# A nanobody against the SCP domain-containing protein of Ancylostoma ceylanicum

Target sequence: MPPYTATHGHILSYHIIKKLNVDPKAALEEAIKTWAGQLKKVDPQTIGGAVFYQDEVEEKASDWAKMVTSKNSAVGCSVKECADQGFTLVICQYNGLFTSRDTLYAVGKPCSGCADPNVNRKCDTALGGGLCIKP

Starting nanobody, numbered sequentially along the chain: QVQLVESGGGLVQAGGSLRLSCAASGSFAPISAMGWYRQAPGKQRELVATIINEDNIIYADSVKGRFTISRDNAKNTVYLQMNSLKPEDTAVYYCRHTDFTFYGTPDYWGQGTQVTVSS

Predicted structure:
Amino acid sequence: MPPYTATHGHILSYHIIKKLNVDPKAALEEAIKTWAGQLKKVDPQTIGGAVFYQDEVEEKASDWAKMVTSKNSAVGCSVKECADQGFTLVICQYNGLFTSRDTLYAVGKPCSGCADPNVNRKCDTALGGGLCIKP
Amino acid sequence: QVQLVESGGGLVQAGGSLRLSCAASGSFAPISAMGWYRQAPGKQRELVATIINEDNIIYADSVKGRFTISRDNAKNTVYLQMNSLKPEDTAVYYCRHTDFTFYGTPDYWGQGTQVTVSS
């Protein structure tokens, strides 16, 4: 399990449950629901077929963005009971790095982003399309 | 390394107020808890209050409504405002800093400050 701090290319989210003796699966489900629910606070704009890490999203929905970015290929989560401090801590770490105004994910037709000269990918048509692959 | 120095303890009459301060040397970790604990003579150390951020504060039932914890990240300081003090609040009060890393990030304690509440 990587460290809780963002090192070696990881971004992290945390969630505090002010209870002890919480089932670890239930704790993780609560955290995910809270992070995903941040989307309700923002109206992410689609620009040129993509959603970006815009200022409003960074301010109000950063944990949502960390979960949904297409740059992720792995996630690691842990649930820790901090009994003598009175809470349960949920931490998830993601390997999809991004910063202000970066692309989070593409929206639209299958393969719509593959033609972008900065992407340098081609459309995978073998499985019904929709994914960009290396040539 | 984080070093913690408490101040603000002393003798006060029941019903009075005190404000404890805990100054930290060094930077707080991205995920950290600051807390106040107390130990009366012959008793085990007990949690008084924990703060992670403004939305994540925990109080012991015995102090809820009377004590308020806060932190000032710009000053690396955590505070405990103690109002409506009672003789049973008499204890040594300790500041604690916990950094939540995967492999037991050091758990730092201050030296303690005495609070004595007279009847």
């Amino acid at each position: 399990m990587p460290p809780y701090t963002a090192t070696h290319g990881h971004i992290l989210s945390y969630h505090i449950i002010k209870k002890l003796n919480v089932d670890p699966k239930a704790a993780l489900e609560e955290a995910i629901k809270t992070w995903a629910g941040q989307l309700k606070k923002v109206d992410p704009q689609t620009i040129g077929g993509a959603v970006f890490y815009q200022d409003e999203v960074e301010e109000k929905a950063s944990d949502w963005a960390k979960m949904v970015t297409s740059k992720n290929s792995a996630v690691g989560c842990s649930v820790k009971e901090c009994a003598d401090q009175g809470f349960t801590l949920v931490i998830c770490q993601y390997n999809g790095l991004f910063t202000s105004r970066d692309t989070l994910y593409a929206v639209g037709k299958p393969c719509s982003g593959c033609a972008d000269p900065n992407v340098n990918r081609k459309c995978d048509t073998a499985l019904g399309g929709g994914l960009c692959i290396k040539p | 390394q984080v070093q913690l120095v408490e101040s603000g303890g002393g003798l006060v009459q029941a019903g009075g107020s005190l404000r404890l301060s805990c100054a930290a040397s060094g930077s707080f970790a991205p995920i950290s808890a600051m807390g106040w604990y107390r130990q009366a003579p012959g008793k085990q150390r007990e949690l008084v209050a924990t703060i992670i951020n403004e939305d994540n504060i925990i109080y012991a039932d015995s102090v809820k409504g009377r004590f308020t914890i806060s932190r000032d990240n710009a000053k690396n300081t955590v505070y405990l405002q103690m109002n409506s003090l009672k003789p049973e609040d008499t204890a040594v009060y300790y500041c604690r800093h916990t950094d939540f890393t995967f492999y037991g990030t050091p758990d730092y304690w201050g030296q303690g400050t005495q609070v004595t509440v007279s009847s």

All structures and binding effects described here are computed predictions, not measurements.

## CDR3 and the target's strands and helix

In the starting binder, Ala29 (CDR1), Phe102 and Pro106 (CDR3) make no lasting target contact. Does p.Ala29Leu/p.Phe102Val/p.Pro106Asp push predicted affinity up or down?

Up, and this mutant becomes the baseline. Val102 packs against target Ile91 and Gln93 and forms a backbone hydrogen bond to Ser78, while the other substituted positions stay uninvolved. Compact valine may let the loop settle against the strands, though its contribution is not isolated.

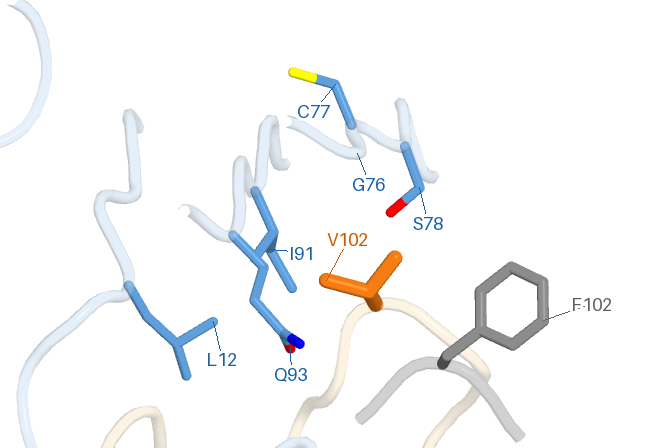
The p.Phe102Val site near target Ser78, Ile91 and Gln93, with the old binder overlaid on the new pose, the old side chain gray, the new orange and target residues blue. Only one of the repeated predictions is pictured each time, with dashes for its possible hydrogen bonds; a bond that most other predictions lack is treated as absent in the text.

Binder Arg96 forms a salt bridge with target Asp84 and rests against Gln85. Is p.Arg96Asn predicted to be a better, worse or equivalent binder?

Worse. Short, neutral asparagine loses the salt bridge and only grazes Gln85, and binder Thr50 loses its hydrogen bond to the Gln85 backbone. Reach and positive charge probably both matter.

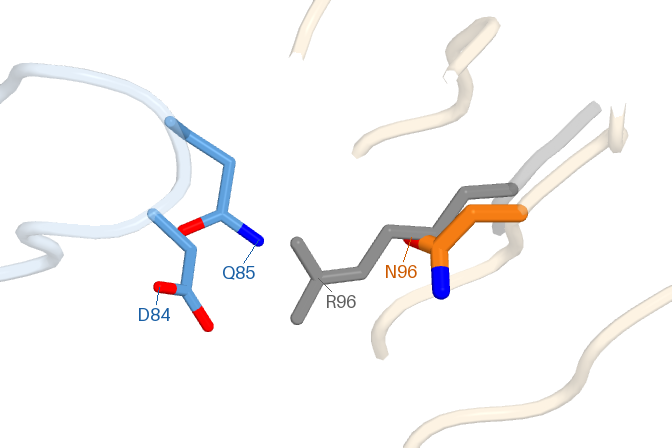
The p.Arg96Asn substitution beside target Asp84 and Gln85.

Binder Asn56, in CDR2, lies against target Ile16, and Val102 meets Ser78, Ile91 and Gln93. What verdict describes the predicted binding effect of p.Asn56Ile/p.Val102Asn?

Decline. Ile56 still touches Ile16. Asn102 hydrogen-bonds to Ser78 and Gln93 but gives up the packing on Ile91. Polar bonds may be a poor trade for that nonpolar contact, although either substitution could be responsible.

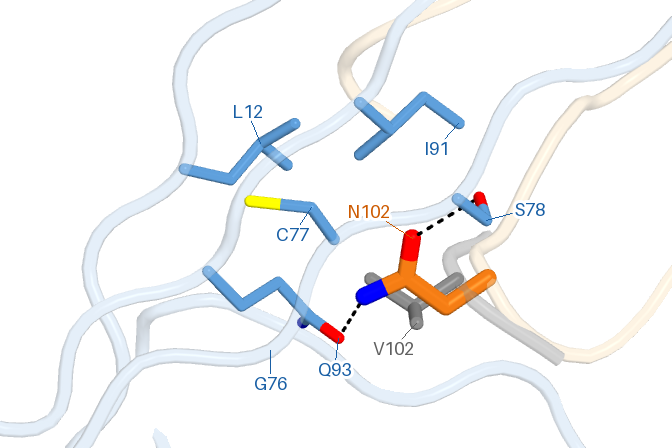
The p.Val102Asn substitution near target Ser78, Ile91 and Gln93.

Binder Thr98 lightly touches target Gln85. Can p.Thr98Tyr be ordered with no expected loss of binding?

No, predicted binding drops sharply. Tyr98 merely brushes target Cys82 and Gln85, while binder Tyr37 and Thr50 lose their bonds to the backbone of Asp84 and Gln85, and binder Leu47 leaves Gln85. The ring probably crowds this helical segment.

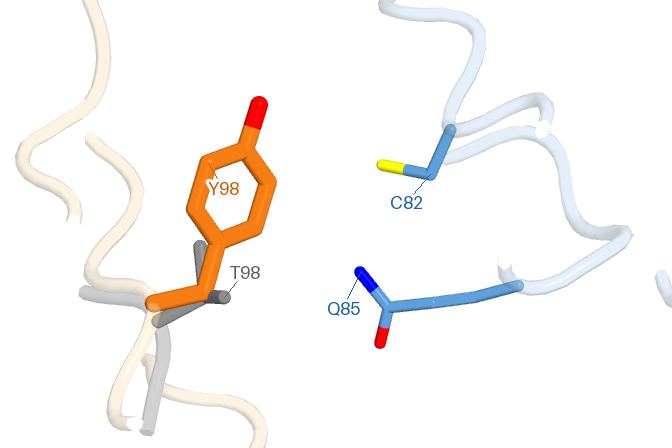
The p.Thr98Tyr substitution beside target Cys82 and Gln85.

Binder Gly104 grazes target Lys80. Would swapping the baseline for p.Gly104Thr improve predicted binding?

Yes, and the substitution is carried forward. Thr104 makes equally little contact, but binder Thr98 now hydrogen-bonds to target Gln85. Replacing flexible glycine may steady CDR3.

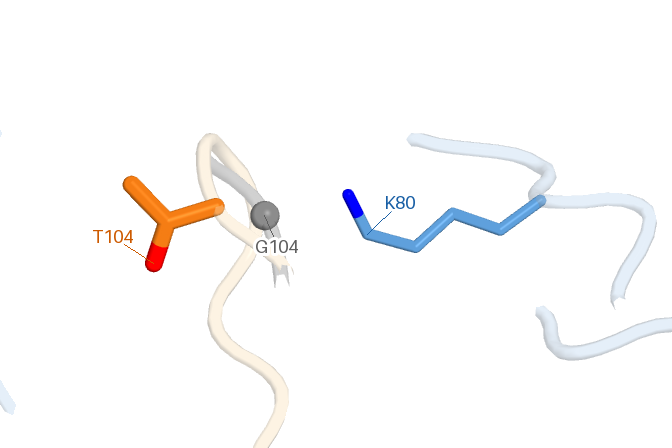
The p.Gly104Thr substitution near target Lys80.

## The CDR loops around target Tyr14

Binder Ile31 packs against target Leu12, Tyr14 and Ile91. Which way, if either, does p.Ile31Met move predicted affinity?

Neither direction, it seems, so the baseline stays. Met31 keeps Tyr14 and Ile91 and trades Leu12 for Leu89. This hydrophobic patch appears to accept different nonpolar shapes.

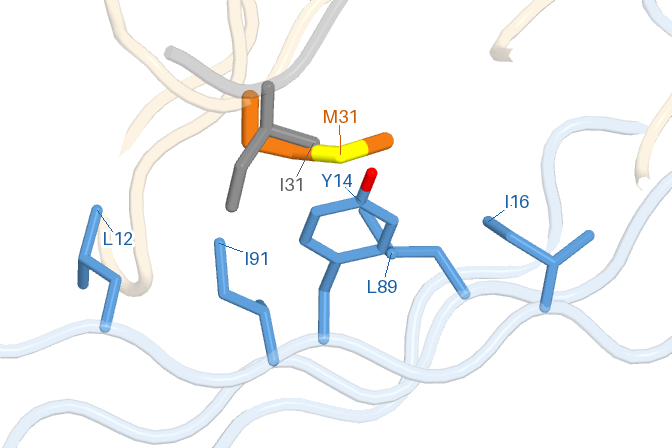
The p.Ile31Met substitution among target Leu12, Tyr14, Leu89 and Ile91.

Binder Ile52, in CDR2, sits against target Tyr14, Ile16 and Phe87. How does p.Ile52Val rate in prediction: better, worse or equivalent?

Equivalent, and it is not adopted. Valine reaches the same residues, suggesting that isoleucine's extra carbon is dispensable.

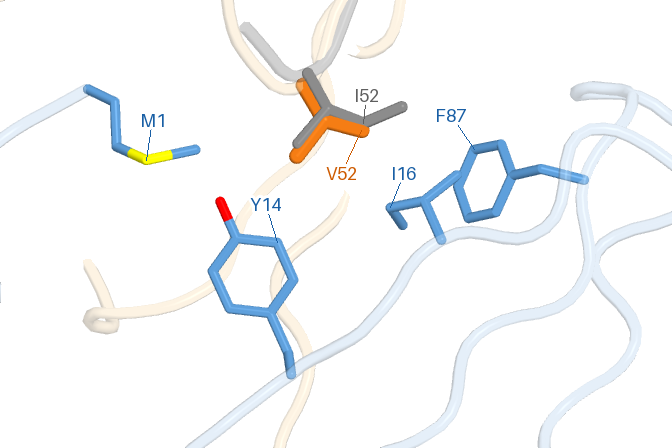
The p.Ile52Val substitution facing target Tyr14, Ile16 and Phe87.

Binder Asn53 hydrogen-bonds to target Tyr14. Binder Val102 packs on Cys77, Ile91 and Gln93, its backbone bonding to Ser78 and Lys80. What is the computed consequence of p.Asn53Ser/p.Val102Thr?

Decline. Ser53 loses the bond to Tyr14. Thr102 keeps the backbone bonds and adds a hydrogen bond to Gln93, but loses valine's packing. Serine may be too short, threonine too polar, or both.

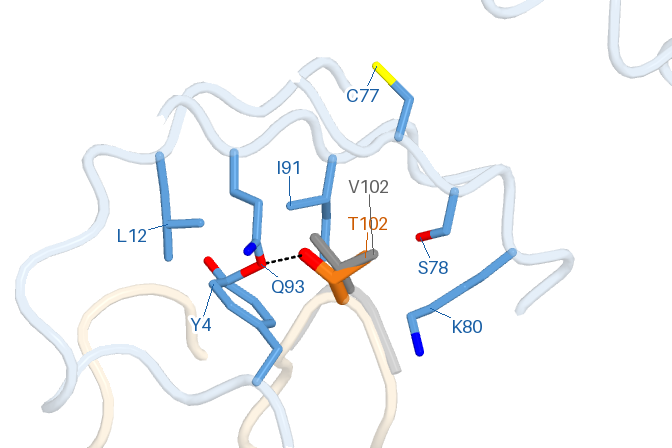
The p.Val102Thr substitution near target Cys77, Ser78, Lys80, Ile91 and Gln93.

Binder Ile31 covers target Leu12, Tyr14 and Ile91, Asn53 bonds to Tyr14, and Thr104 skims Lys80. Could one order p.Ile31Val/p.Asn53Asp/p.Thr104Arg without expecting weaker binding?

Yes, predicted binding holds steady, and the baseline is unchanged. Val31 releases Leu12, which binder Pro30 picks up. Asp53 preserves the Tyr14 bond, and Arg104 stays peripheral. The main interactions survive, though opposing effects could be cancelling.

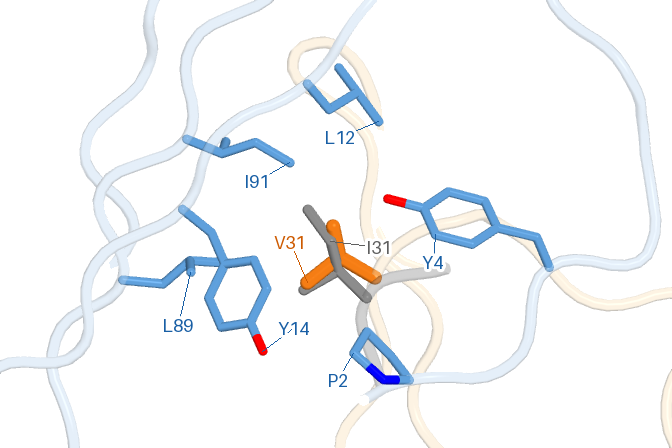
The p.Ile31Val substitution near target Leu12, Tyr14 and Ile91.

## CDR2 and the target's Ile16 and Gln85 region

Binder Asn56 touches target Ile16, and Thr98 hydrogen-bonds to Gln85. Would p.Asn56Trp/p.Thr98Asp be a predicted improvement on the baseline?

No, a large setback. Trp56 reaches Ile16 and Lys18, and Asp98 still bonds to Gln85, yet binder Tyr37 and Thr50 lose their bonds to the target backbone. Tryptophan's bulk, or a new negative charge near target Asp84, may shift the fit.

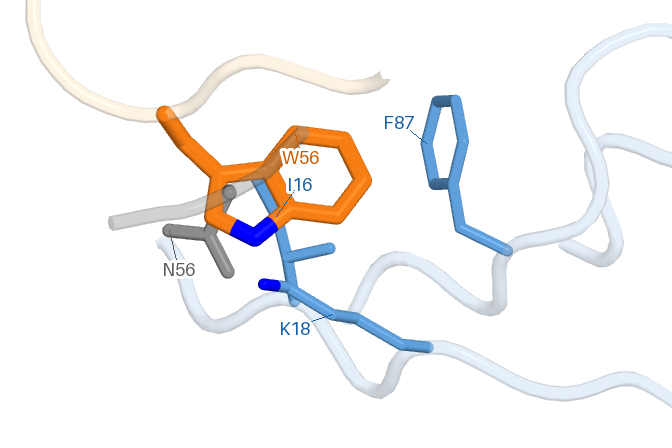
The p.Asn56Trp substitution near target Ile16, Lys18 and Phe87.

Binder Ile52 packs on target Tyr14, Ile16 and Phe87, the Asp55 backbone bonds to Lys18, and Arg96 engages Asp84 and Gln85. Do you expect p.Ile52Thr/p.Asp55Trp/p.Arg96Lys to raise or lower modelled affinity?

It falls steeply. Thr52 loses Tyr14, Trp55 finds no stable partner, and Lys96 keeps the salt bridge without packing on Gln85. Preserving that charge is not enough in this combination, but the blame cannot be apportioned.

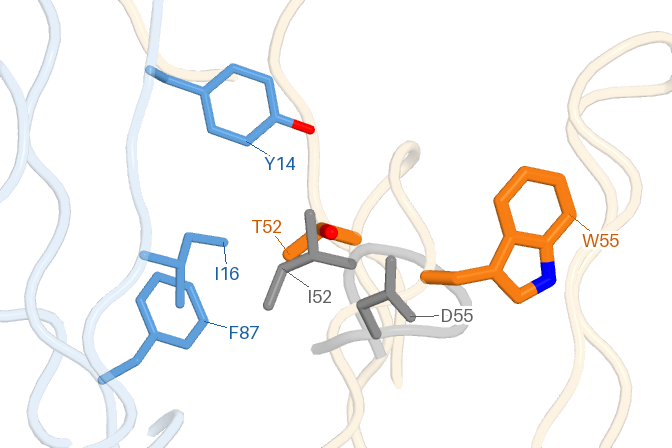
The p.Ile52Thr and p.Asp55Trp substitutions with target Tyr14, Ile16 and Phe87.

Binder Ile52 and Asn56 share target Ile16, with Ile52 also meeting Tyr14 and Phe87. Is p.Ile52Tyr/p.Asn56Ile a better, worse or equivalent binder in the model?

Much worse. Ile56 keeps Ile16, but Tyr52 trades Phe87 for Leu89, and binder Ala33 and Thr50 also leave Phe87. The ring may be too large here, though Ile56, present in an earlier declining mutant, could contribute.

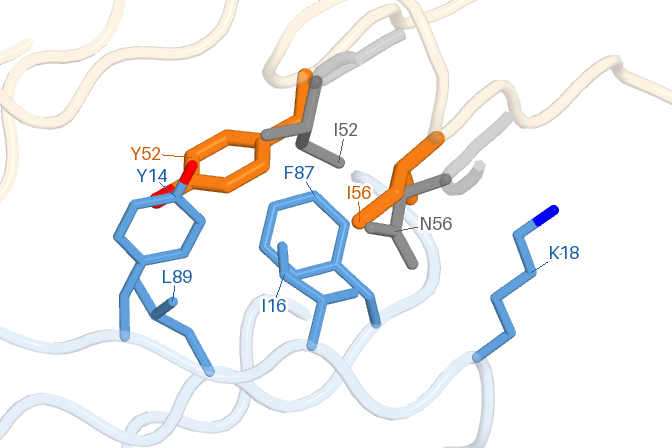
The p.Ile52Tyr and p.Asn56Ile substitutions near target Tyr14, Ile16, Phe87 and Leu89.

## CDR1 and CDR3 across the target's strands

Binder Ile31 contacts target Leu12, Tyr14 and Ile91, whereas Asp99 has no consistent partner. Which word sums up the predicted binding effect of p.Ile31Val/p.Asp99Asn?

Improvement, and both substitutions enter the baseline. Val31 retains Tyr14 and Ile91, Asn99 remains out of contact, and binder Val102 gains target Cys92. These contacts do not clearly explain the result. Val31 appeared earlier in a neutral mutant, so removing Asp99's charge may help, but this is untested alone.

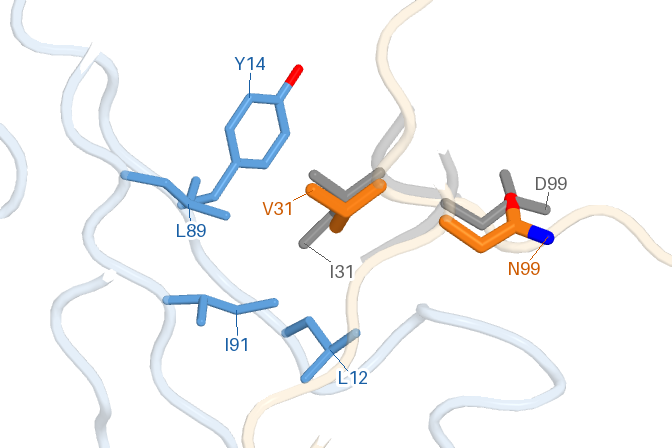
The p.Ile31Val and p.Asp99Asn mutant, with target Leu12, Tyr14, Leu89 and Ile91.

Binder Ala33 rests on target Phe87, and the Thr101 backbone bonds to Lys80. Can p.Ala33His/p.Thr101Asp be ordered with no predicted cost to binding?

No, predicted binding falls a long way. His33 still meets Phe87, but binder Thr50 loses that contact and its bond to Gln85. Asp101 loses the Lys80 bond and only skims its surroundings. Histidine may crowd Phe87, and aspartate may sit poorly near target Leu12 and Ile91.

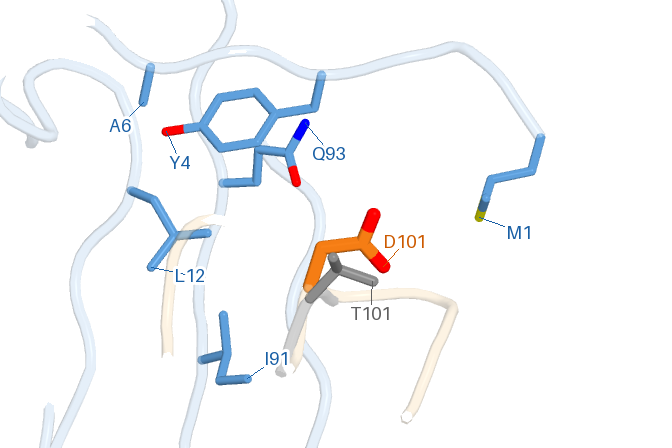
The p.Thr101Asp substitution near target Leu12, Ile91 and Gln93.

Binder Pro30 touches target Gly9, and Phe100 spans Lys80, Cys82, Phe87 and Leu89. Would replacing the baseline with p.Pro30Glu/p.Phe100Thr strengthen modelled binding?

No, it is a major setback. Glu30 only grazes target Pro3, Tyr4 and Leu12. Thr100 loses Cys82 and Phe87, and binder Val102 loses its bond to Ser78. Threonine probably cannot fill the ring's space, although losing proline's rigidity may also matter.

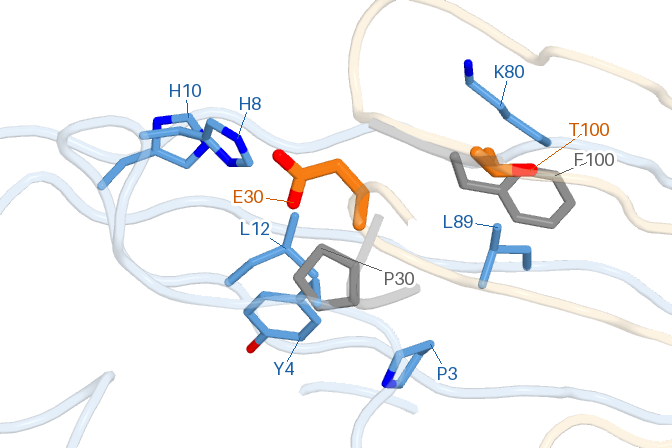
The p.Phe100Thr and p.Pro30Glu substitutions with target Pro3, Tyr4, Leu12, Lys80 and Leu89.

## What the target wants

The best design carries p.Ala29Leu/p.Ile31Val/p.Asp99Asn/p.Phe102Val/p.Gly104Thr/p.Pro106Asp. It is predicted to bind far better than the start, with a confidently modelled interface.

Its sequence: QVQLVESGGGLVQAGGSLRLSCAASGSFLPVSAMGWYRQAPGKQRELVATIINEDNIIYADSVKGRFTISRDNAKNTVYLQMNSLKPEDTAVYYCRHTNFTVYTTDDYWGQGTQVTVSS

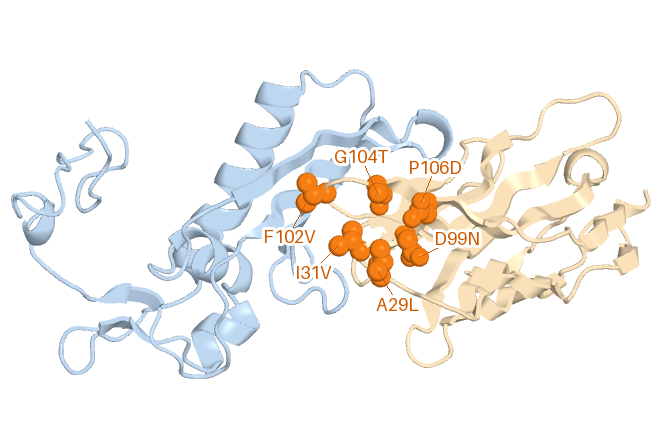
The final complex, with the target pale blue, the binder pale orange and side chains differing from the start as orange spheres.

The predictions favor nonpolar side chains sized to the target's strands: aliphatic residues at binder position 31 against Tyr14 and Ile91, isoleucine or valine at 52 against Ile16 and Phe87, phenylalanine at 100 against Phe87 and Leu89, and valine at 102 against Ile91. They also favor a hydrogen-bond partner for Tyr14 at binder position 53, and threonine over glycine at 104.

At the target's Asp84 and Gln85, they favor binder Arg96 and a small Thr98, with Tyr37 and Thr50 bonding to the target backbone. Every mutant with weaker predicted binding loses that Thr50 bond.

The clearest things to avoid are a short neutral residue at binder position 96 and a bulky ring at 98. Combined substitutions also caution, less certainly, against rings at 33, 52, 55 and 56, acids at 98 and 101, and polar replacements at 52, 100 and 102.